Q: What surface does this binder cover? The target is a DUF433 domain-containing protein from candidate division MSBL1, possibly just one domain of it, and the design is a 92-residue minibinder.

Target: MSEVKGKGSKIVKNEEVLGGKPRIEGTRIGVVDIVELYSELDYHPERIATELDLRIEQVFSALQYFYEHPNEIREEMKKRRNCSKNG

Starting binder: SEEEEEAEEEEVREEMKEFLRNELKKYYEFLEEKGLRGSVSEEEYEEFRSSLVKKHPRAQRIVKEARKAFFRGAPPSELLKLLKELKSALAQ

Modelled complex:
Amino acid sequence: MSEVKGKGSKIVKNEEVLGGKPRIEGTRIGVVDIVELYSELDYHPERIATELDLRIEQVFSALQYFYEHPNEIREEMKKRRNCSKNG
Amino acid sequence: SEEEEEAEEEEVREEMKEFLRNELKKYYEFLEEKGLRGSVSEEEYEEFRSSLVKKHPRAQRIVKEARKAFFRGAPPSELLKLLKELKSALAQ
């Protein structure tokens, strides 16, 4: 049995992964990725889970994190939108 | 005041979290009723969503609006107004 992380639905931060941005444990899928699909593109959670190869519990954990830490995620979204500089 | 705005922001966050938990609870109840496990097809999930909409169509429109407003960082007073309307729409 592999010791590779496939842990539950926890949201974690590690500086070495996505620059420390909140993500689903065991993946490189950030909370912001899920929130964008859910809130802006109006994907329902099961579609998000299918598209990203996640369990539905993982999707709901990311959404709960957003509701608990909205300013953190909103700031991340602002930086993402501003990465395309136009002078 | 800043104190009132911070209190309203906290109320909004708690209401949105509670709504999400209730939606997840109803989703698991739906899975149990259907004898489903793990991921479901988009058609099965749409059946779940349709059952919620059929029971409370106005509430589902308000939920969608609140989610988008919250995502964009709308003022907490606007969100509380939507959440108050949501509770009214769900009352039977």

A: It covers a mostly helical face, where target Tyr38, Phe60, Phe66 and Tyr67 offer aromatic surface and Glu40, Asp42 and Glu46 supply negative charge. All structures here, and all verdicts on whether binding rises, falls or holds, are computed rather than measured.

Q: In binder helix 3, Arg67 rests against target Tyr38 and forms a salt bridge with Asp42. Is Arg67Lys likely to harm binding?

A: No, it is predicted to help, and this variant becomes the parent sequence, the base for further mutations. Lysine keeps both interactions and adds a hydrogen bond to the backbone of target Tyr38, perhaps because its shorter reach fits better. Binder Lys64 loses its own bridge to Asp42.

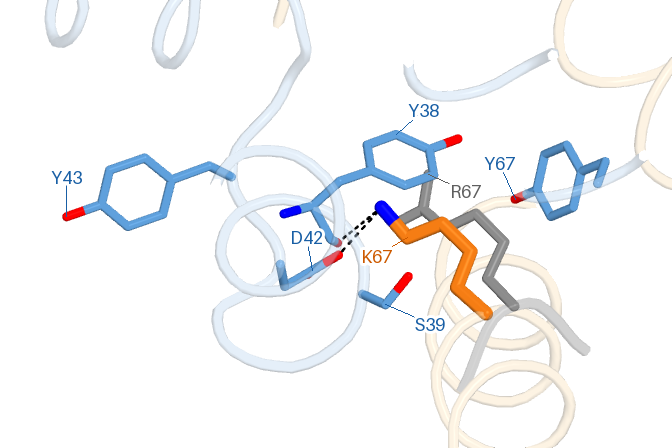
Arg67Lys is shown with the old side chain gray, the new one orange, and target residues including Tyr38 and Asp42 blue. Only one of the repeated predictions is pictured each time, with dashes for its possible hydrogen bonds; the discussion ignores those that don't recur across predictions.

Q: Binder Arg49, in helix 2, touches target His44. Would Arg49Tyr disrupt binding?

A: No, modelled binding improves, and the mutation is kept. Tyr49 finds no steady partner, so the benefit may be indirect: the binder shifts, bringing its Arg21 against target Tyr67 and its Leu24 against Tyr38 and Leu63.

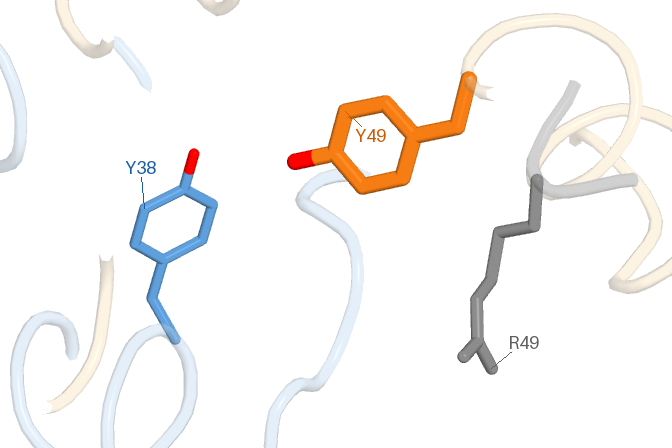
Arg49Tyr appears with target Tyr38, the old binder overlaid on the new pose.

Q: Binder Lys17, in helix 1, touches target Tyr67, while binder Phe71, in helix 3, covers Val35, Tyr38, Ser39, Phe66 and Tyr67. Is Lys17Pro/Phe71Glu worth synthesizing for tighter binding?

A: No, predicted binding is far worse, so the parent sequence stays. The variant cannot be placed reliably on the target. Proline may break the helix, and glutamate may bury a charge near target Glu40, but their effects cannot be separated.

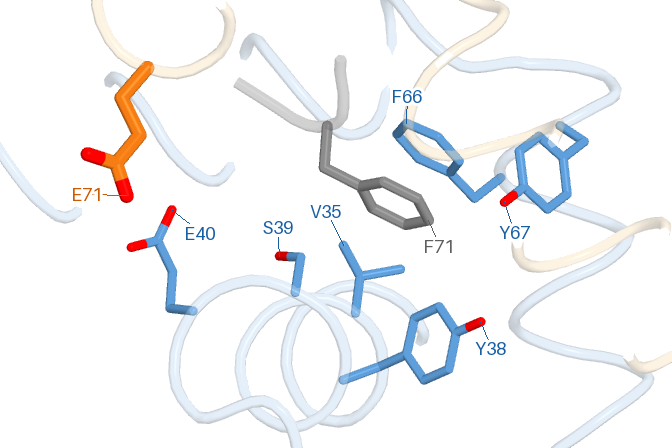
Phe71Glu is overlaid on the earlier pose beside target Val35, Glu40 and Phe66.

Q: Binder Leu20, in helix 1, leans on target Tyr67. Does Leu20Gln strengthen the hold?

A: No, the computed hold is far weaker, and leucine stays. In a shifted pose, glutamine hydrogen-bonds to target Tyr38 and meets Phe60, Leu63 and Tyr67. That bond probably cannot repay the cost of stripping water from an amide among hydrophobic neighbors.

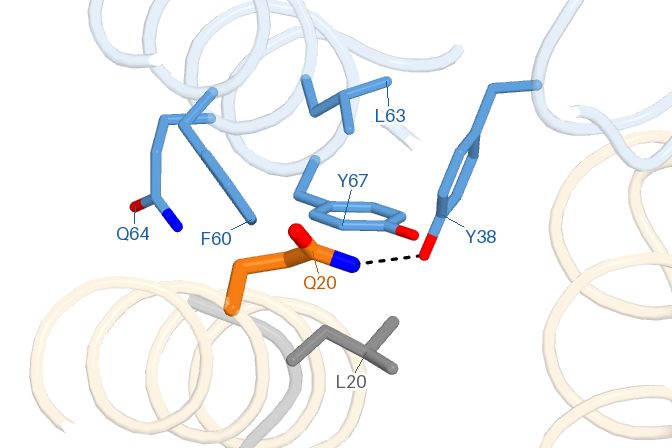
Leu20Gln appears with target Tyr38, Phe60 and Tyr67, the old binder overlaid on the new pose.

Q: Binder Tyr45, in helix 2, touches target His44, and binder Val63, in helix 3, has no steady partner. Is Tyr45Lys/Val63Trp likely to be harmful?

A: No, a benefit is predicted, and both mutations carry forward. The pose moves, with Lys45 against target Glu46 and Trp63 hydrogen-bonded to target Tyr38. Charge attraction and the longer reach of the indole could each contribute.

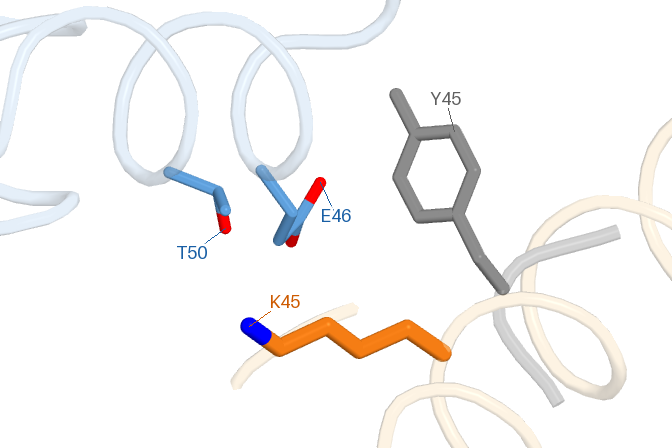
Tyr45Lys appears with target Glu46 and Thr50, the old binder overlaid on the new pose.

Q: Gly73, in a binder loop, only grazes target Arg74. Would Gly73Glu disrupt binding?

A: No, predicted binding looks undisturbed, and the parent sequence stands. Glutamate forms a salt bridge with Arg74, but competition from water may leave such a pair worth little.

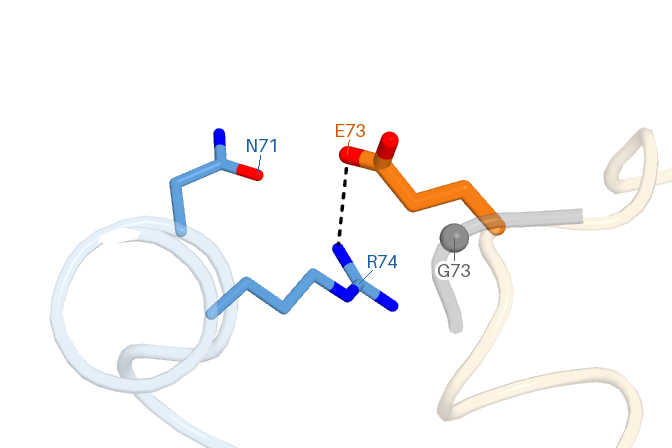
Gly73Glu is shown with target Asn71 and Arg74.

Q: Binder Phe71 now covers target Val35, Ser39, Glu40, Phe66 and Met77. Is Phe71Gln worth making for tighter binding?

A: Probably not; computed binding is about unchanged, so phenylalanine remains. Glutamine loses Val35 but keeps the other neighbors and hydrogen-bonds to Ser39 and Glu40. On this partly polar patch, those bonds may offset the missing ring.

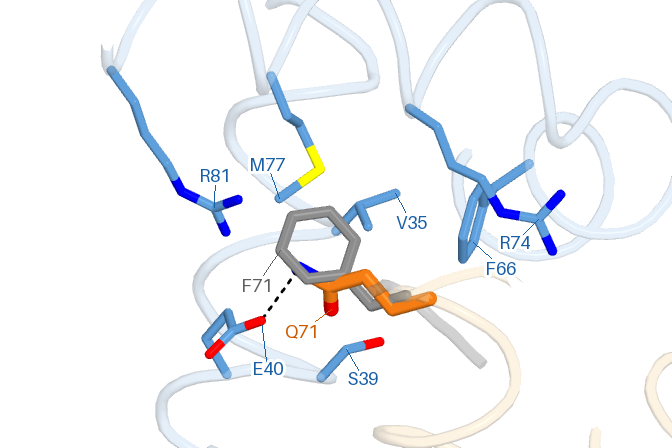
Phe71Gln is shown with target Ser39, Glu40, Phe66 and Met77.

Q: Binder Lys64, in helix 3, lies against target Asp42. Does Lys64Leu tighten the grip?

A: No, binding is predicted to weaken, and the mutation is dropped. Leucine still touches Asp42 but offers it no positive charge, a plausible cost. Binder Trp63 also loses its hydrogen bond to target Tyr38.

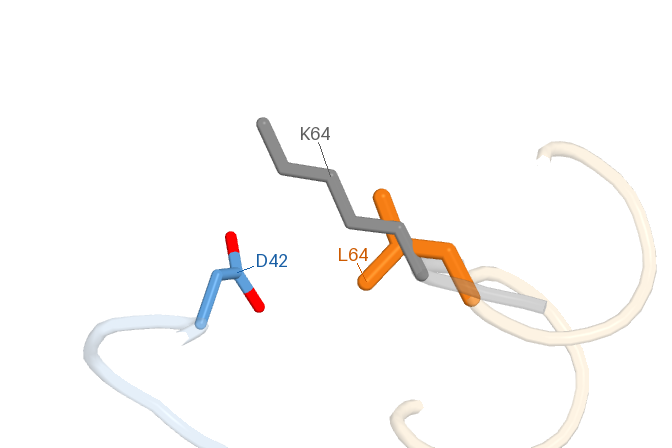
Lys64Leu is shown beside target Asp42.

Q: Binder Met16, in helix 1, touches target Tyr67, and binder Tyr49 now spans target His44, Pro45 and Glu46. Is Met16Ile/Tyr49Val likely to hurt?

A: Yes, the predicted loss is large, and neither is kept. Isoleucine still meets Tyr67, but valine reaches only His44, and binder Arg13, Lys17 and Leu20 lose contacts. Reduced coverage may matter, as may putting beta-branched side chains into helices; neither mutation can be singled out.

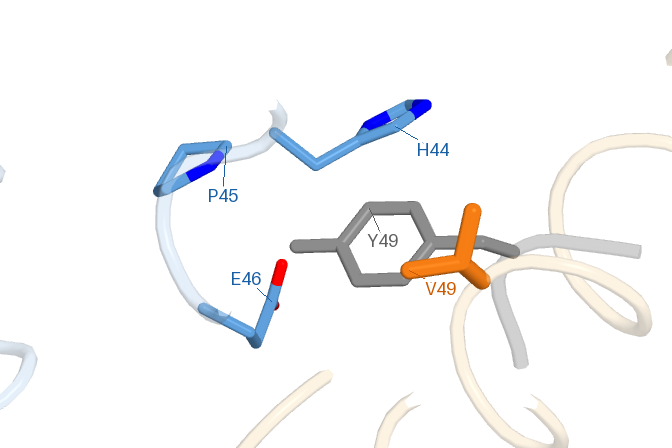
Tyr49Val is shown with target His44, Pro45 and Glu46.

Q: In binder helix 1, Glu23 hydrogen-bonds to target Tyr38 and touches Pro45. Binder Glu2, in that helix, and Ser39, in a loop, lack steady contacts. Would Glu2Pro/Glu23His/Ser39Arg disrupt binding?

A: No, it enhances modelled binding, and all three enter the parent sequence. His23 nestles against target Pro45, Glu46 and Phe60, hydrogen-bonding to Glu46. Arg39 only brushes target Asp53, and Pro2 has no steady partner. Removing an acid near Glu46 is an appealing explanation, though the credit belongs to the set.

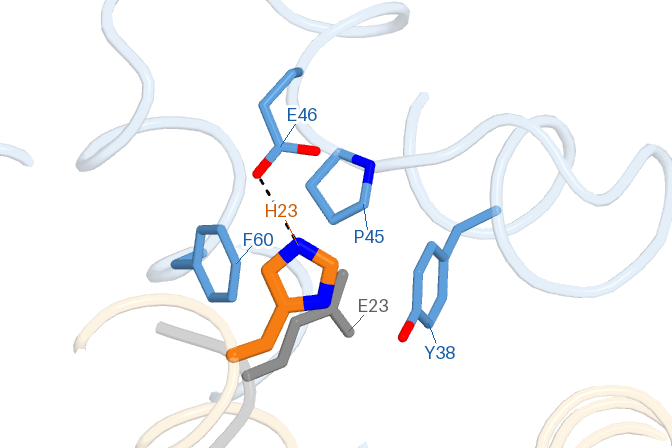
Glu23His is shown with target Tyr38, Pro45, Glu46 and Phe60.

Q: Binder Glu65, in helix 3, makes no lasting target contact. Does Glu65Arg merit synthesis for tighter binding?

A: Probably not; expected binding is about the same, and it is not adopted. Arginine also lacks a partner, which may explain why reversing the charge matters little, although binder Lys68 gains a hydrogen bond to the backbone of target Glu40.

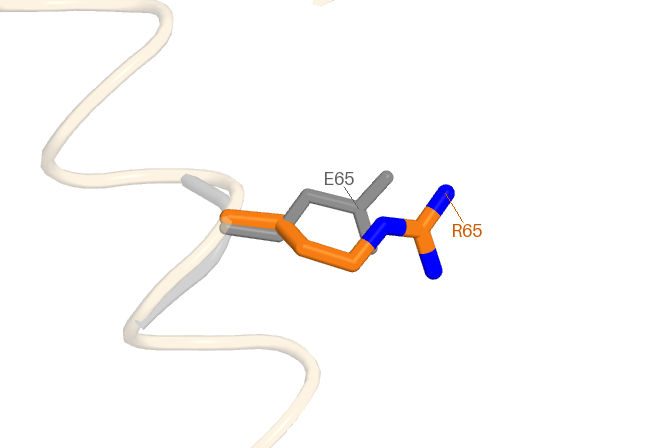
Glu65Arg is shown with no target residue near enough to draw.

Q: Binder Leu24, in helix 1, touches target Ile56 and Phe60, and binder Phe71 still covers the patch around Val35 and Phe66. Does Leu24Tyr/Phe71Met strengthen the hold?

A: No, predicted binding stays roughly level, leaving the parent sequence in place. Tyrosine keeps Phe60 and trades Ile56 for target Glu57, while methionine retains its patch except Val35. Both may be adequate substitutes, or their effects may cancel.

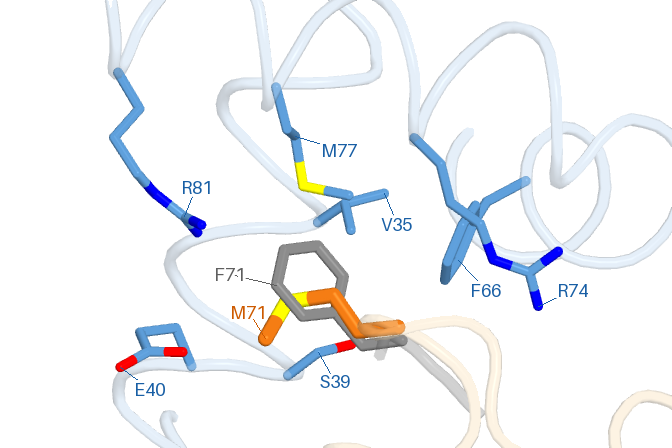
Phe71Met is shown with target Val35, Phe66 and Met77.

Q: Binder Tyr27, in helix 1, rests on target Glu46 and Ile56. Is Tyr27Glu likely to be harmful?

A: Yes, severely so in the predictions, and tyrosine stays. The binder shifts, with glutamate hydrogen-bonding to target Tyr38 and touching Pro45 and Phe60, while binder Leu20 leaves Phe60 and Gln64. Exchanging a ring for an acid beside Glu46 probably destabilizes the earlier arrangement.

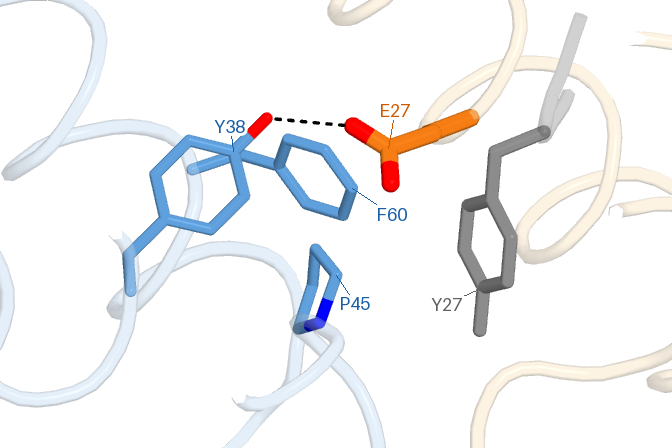
Tyr27Glu appears with target Tyr38, Pro45 and Phe60, the old binder overlaid on the new pose.

Q: Binder His23 engages target Pro45, Glu46 and Phe60, whereas binder Gln60, in helix 3, has no steady contact. Would His23Lys/Gln60Met disrupt binding?

A: Yes, computed binding falls sharply, and the variant is set aside. Lysine merely skims Pro45 and Glu46, and methionine finds no partner. This suggests that histidine's fit and hydrogen bond matter more than positive charge, though the methionine could contribute to the loss.

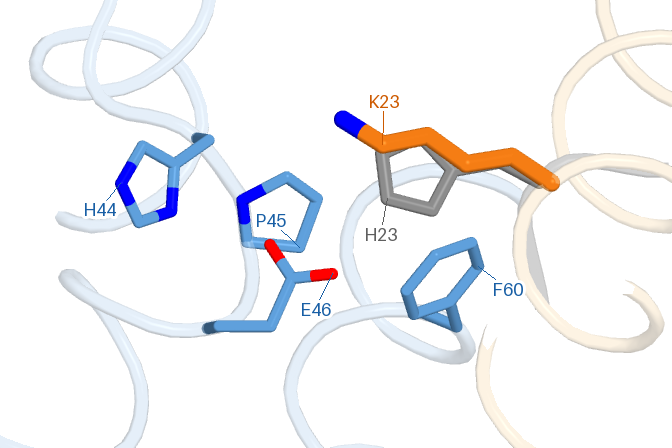
His23Lys is shown with target Pro45, Glu46 and Phe60.

Q: Binder Met16 still lies on target Tyr67. Is Met16Trp worth synthesizing for a tighter complex?

A: No, it is expected to bind worse, so methionine remains. Tryptophan reaches Tyr67 too, but binder Arg13, Lys17 and Leu20 lose interactions with target Pro70, Glu68 and Gln64, respectively. The rigid ring may crowd this stretch of helix.

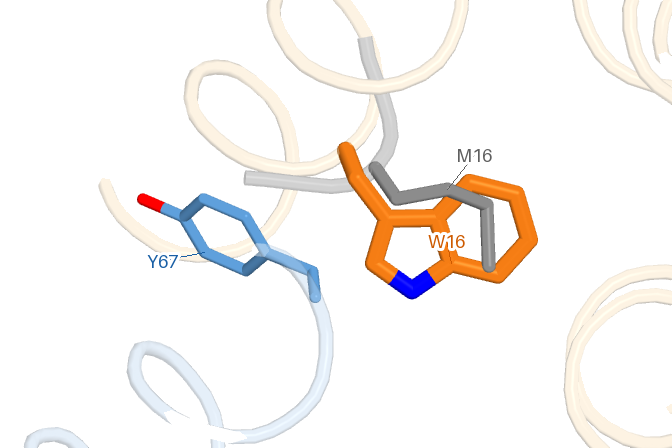
Met16Trp is shown beside target Tyr67.

Q: Binder Leu20 sits among target Tyr38, Phe60, Leu63, Gln64 and Tyr67. Binder Lys45 touches target Glu46 and hydrogen-bonds to Thr50, and binder Lys64 again forms a salt bridge with Asp42. Does Leu20Glu/Lys45Thr/Lys64Arg strengthen binding?

A: No, modelled binding weakens, and none is retained. Glutamate hydrogen-bonds to both tyrosines but loses Leu63 and Gln64, threonine loses the Thr50 bond, and arginine preserves the bridge. A penalty for burying glutamate would fit the Leu20Gln result, but it is not isolated here.

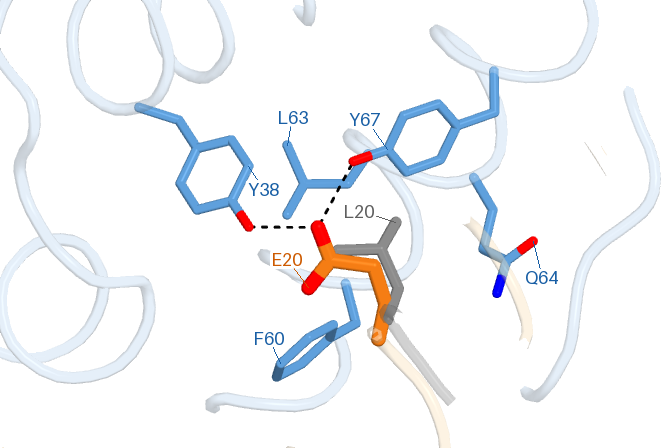
Leu20Glu is shown with target Tyr38, Phe60, Leu63 and Tyr67.

Q: Which design comes out best overall?

A: The one carrying Glu2Pro/Glu23His/Ser39Arg/Tyr45Lys/Arg49Tyr/Val63Trp/Arg67Lys. It is predicted to bind far better than the starting binder, with a confidently modelled interface.

Final binder: SPEEEEAEEEEVREEMKEFLRNHLKKYYEFLEEKGLRGRVSEEEKEEFYSSLVKKHPRAQRIWKEAKKAFFRGAPPSELLKLLKELKSALAQ

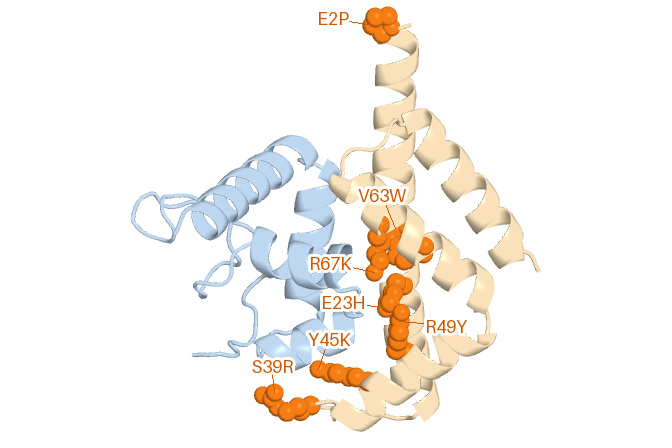
The whole final complex shows the target in pale blue, the binder in pale orange, and side chains that differ from the start as orange spheres.

Q: What does this target want from a binder?

A: Along binder helix 1, the predictions favor hydrophobic Leu20 among target Tyr38, Phe60 and Tyr67, flexible Met16 on Tyr67, and the rings of His23 and Tyr27 near Glu46. In helix 2 they favor Tyr49 by target His44 and Lys45 by Glu46 and Thr50. In helix 3 they favor positive Lys64 and Lys67 at target Asp42, with Trp63 on Tyr38. Support for His23, Lys45 and Trp63 comes only from combined mutations.

Binder Phe70 and Phe71 cover the area around target Phe66, though glutamine serves about equally at 71. The predictions disfavor polar side chains at binder position 20, an acid at 27, a bulky ring at 16 and leucine at 64, as well as proline at 17 paired with glutamate at 71. An added hydrogen bond or salt bridge is not enough by itself; the side chain also has to suit the shape and polarity of its surroundings.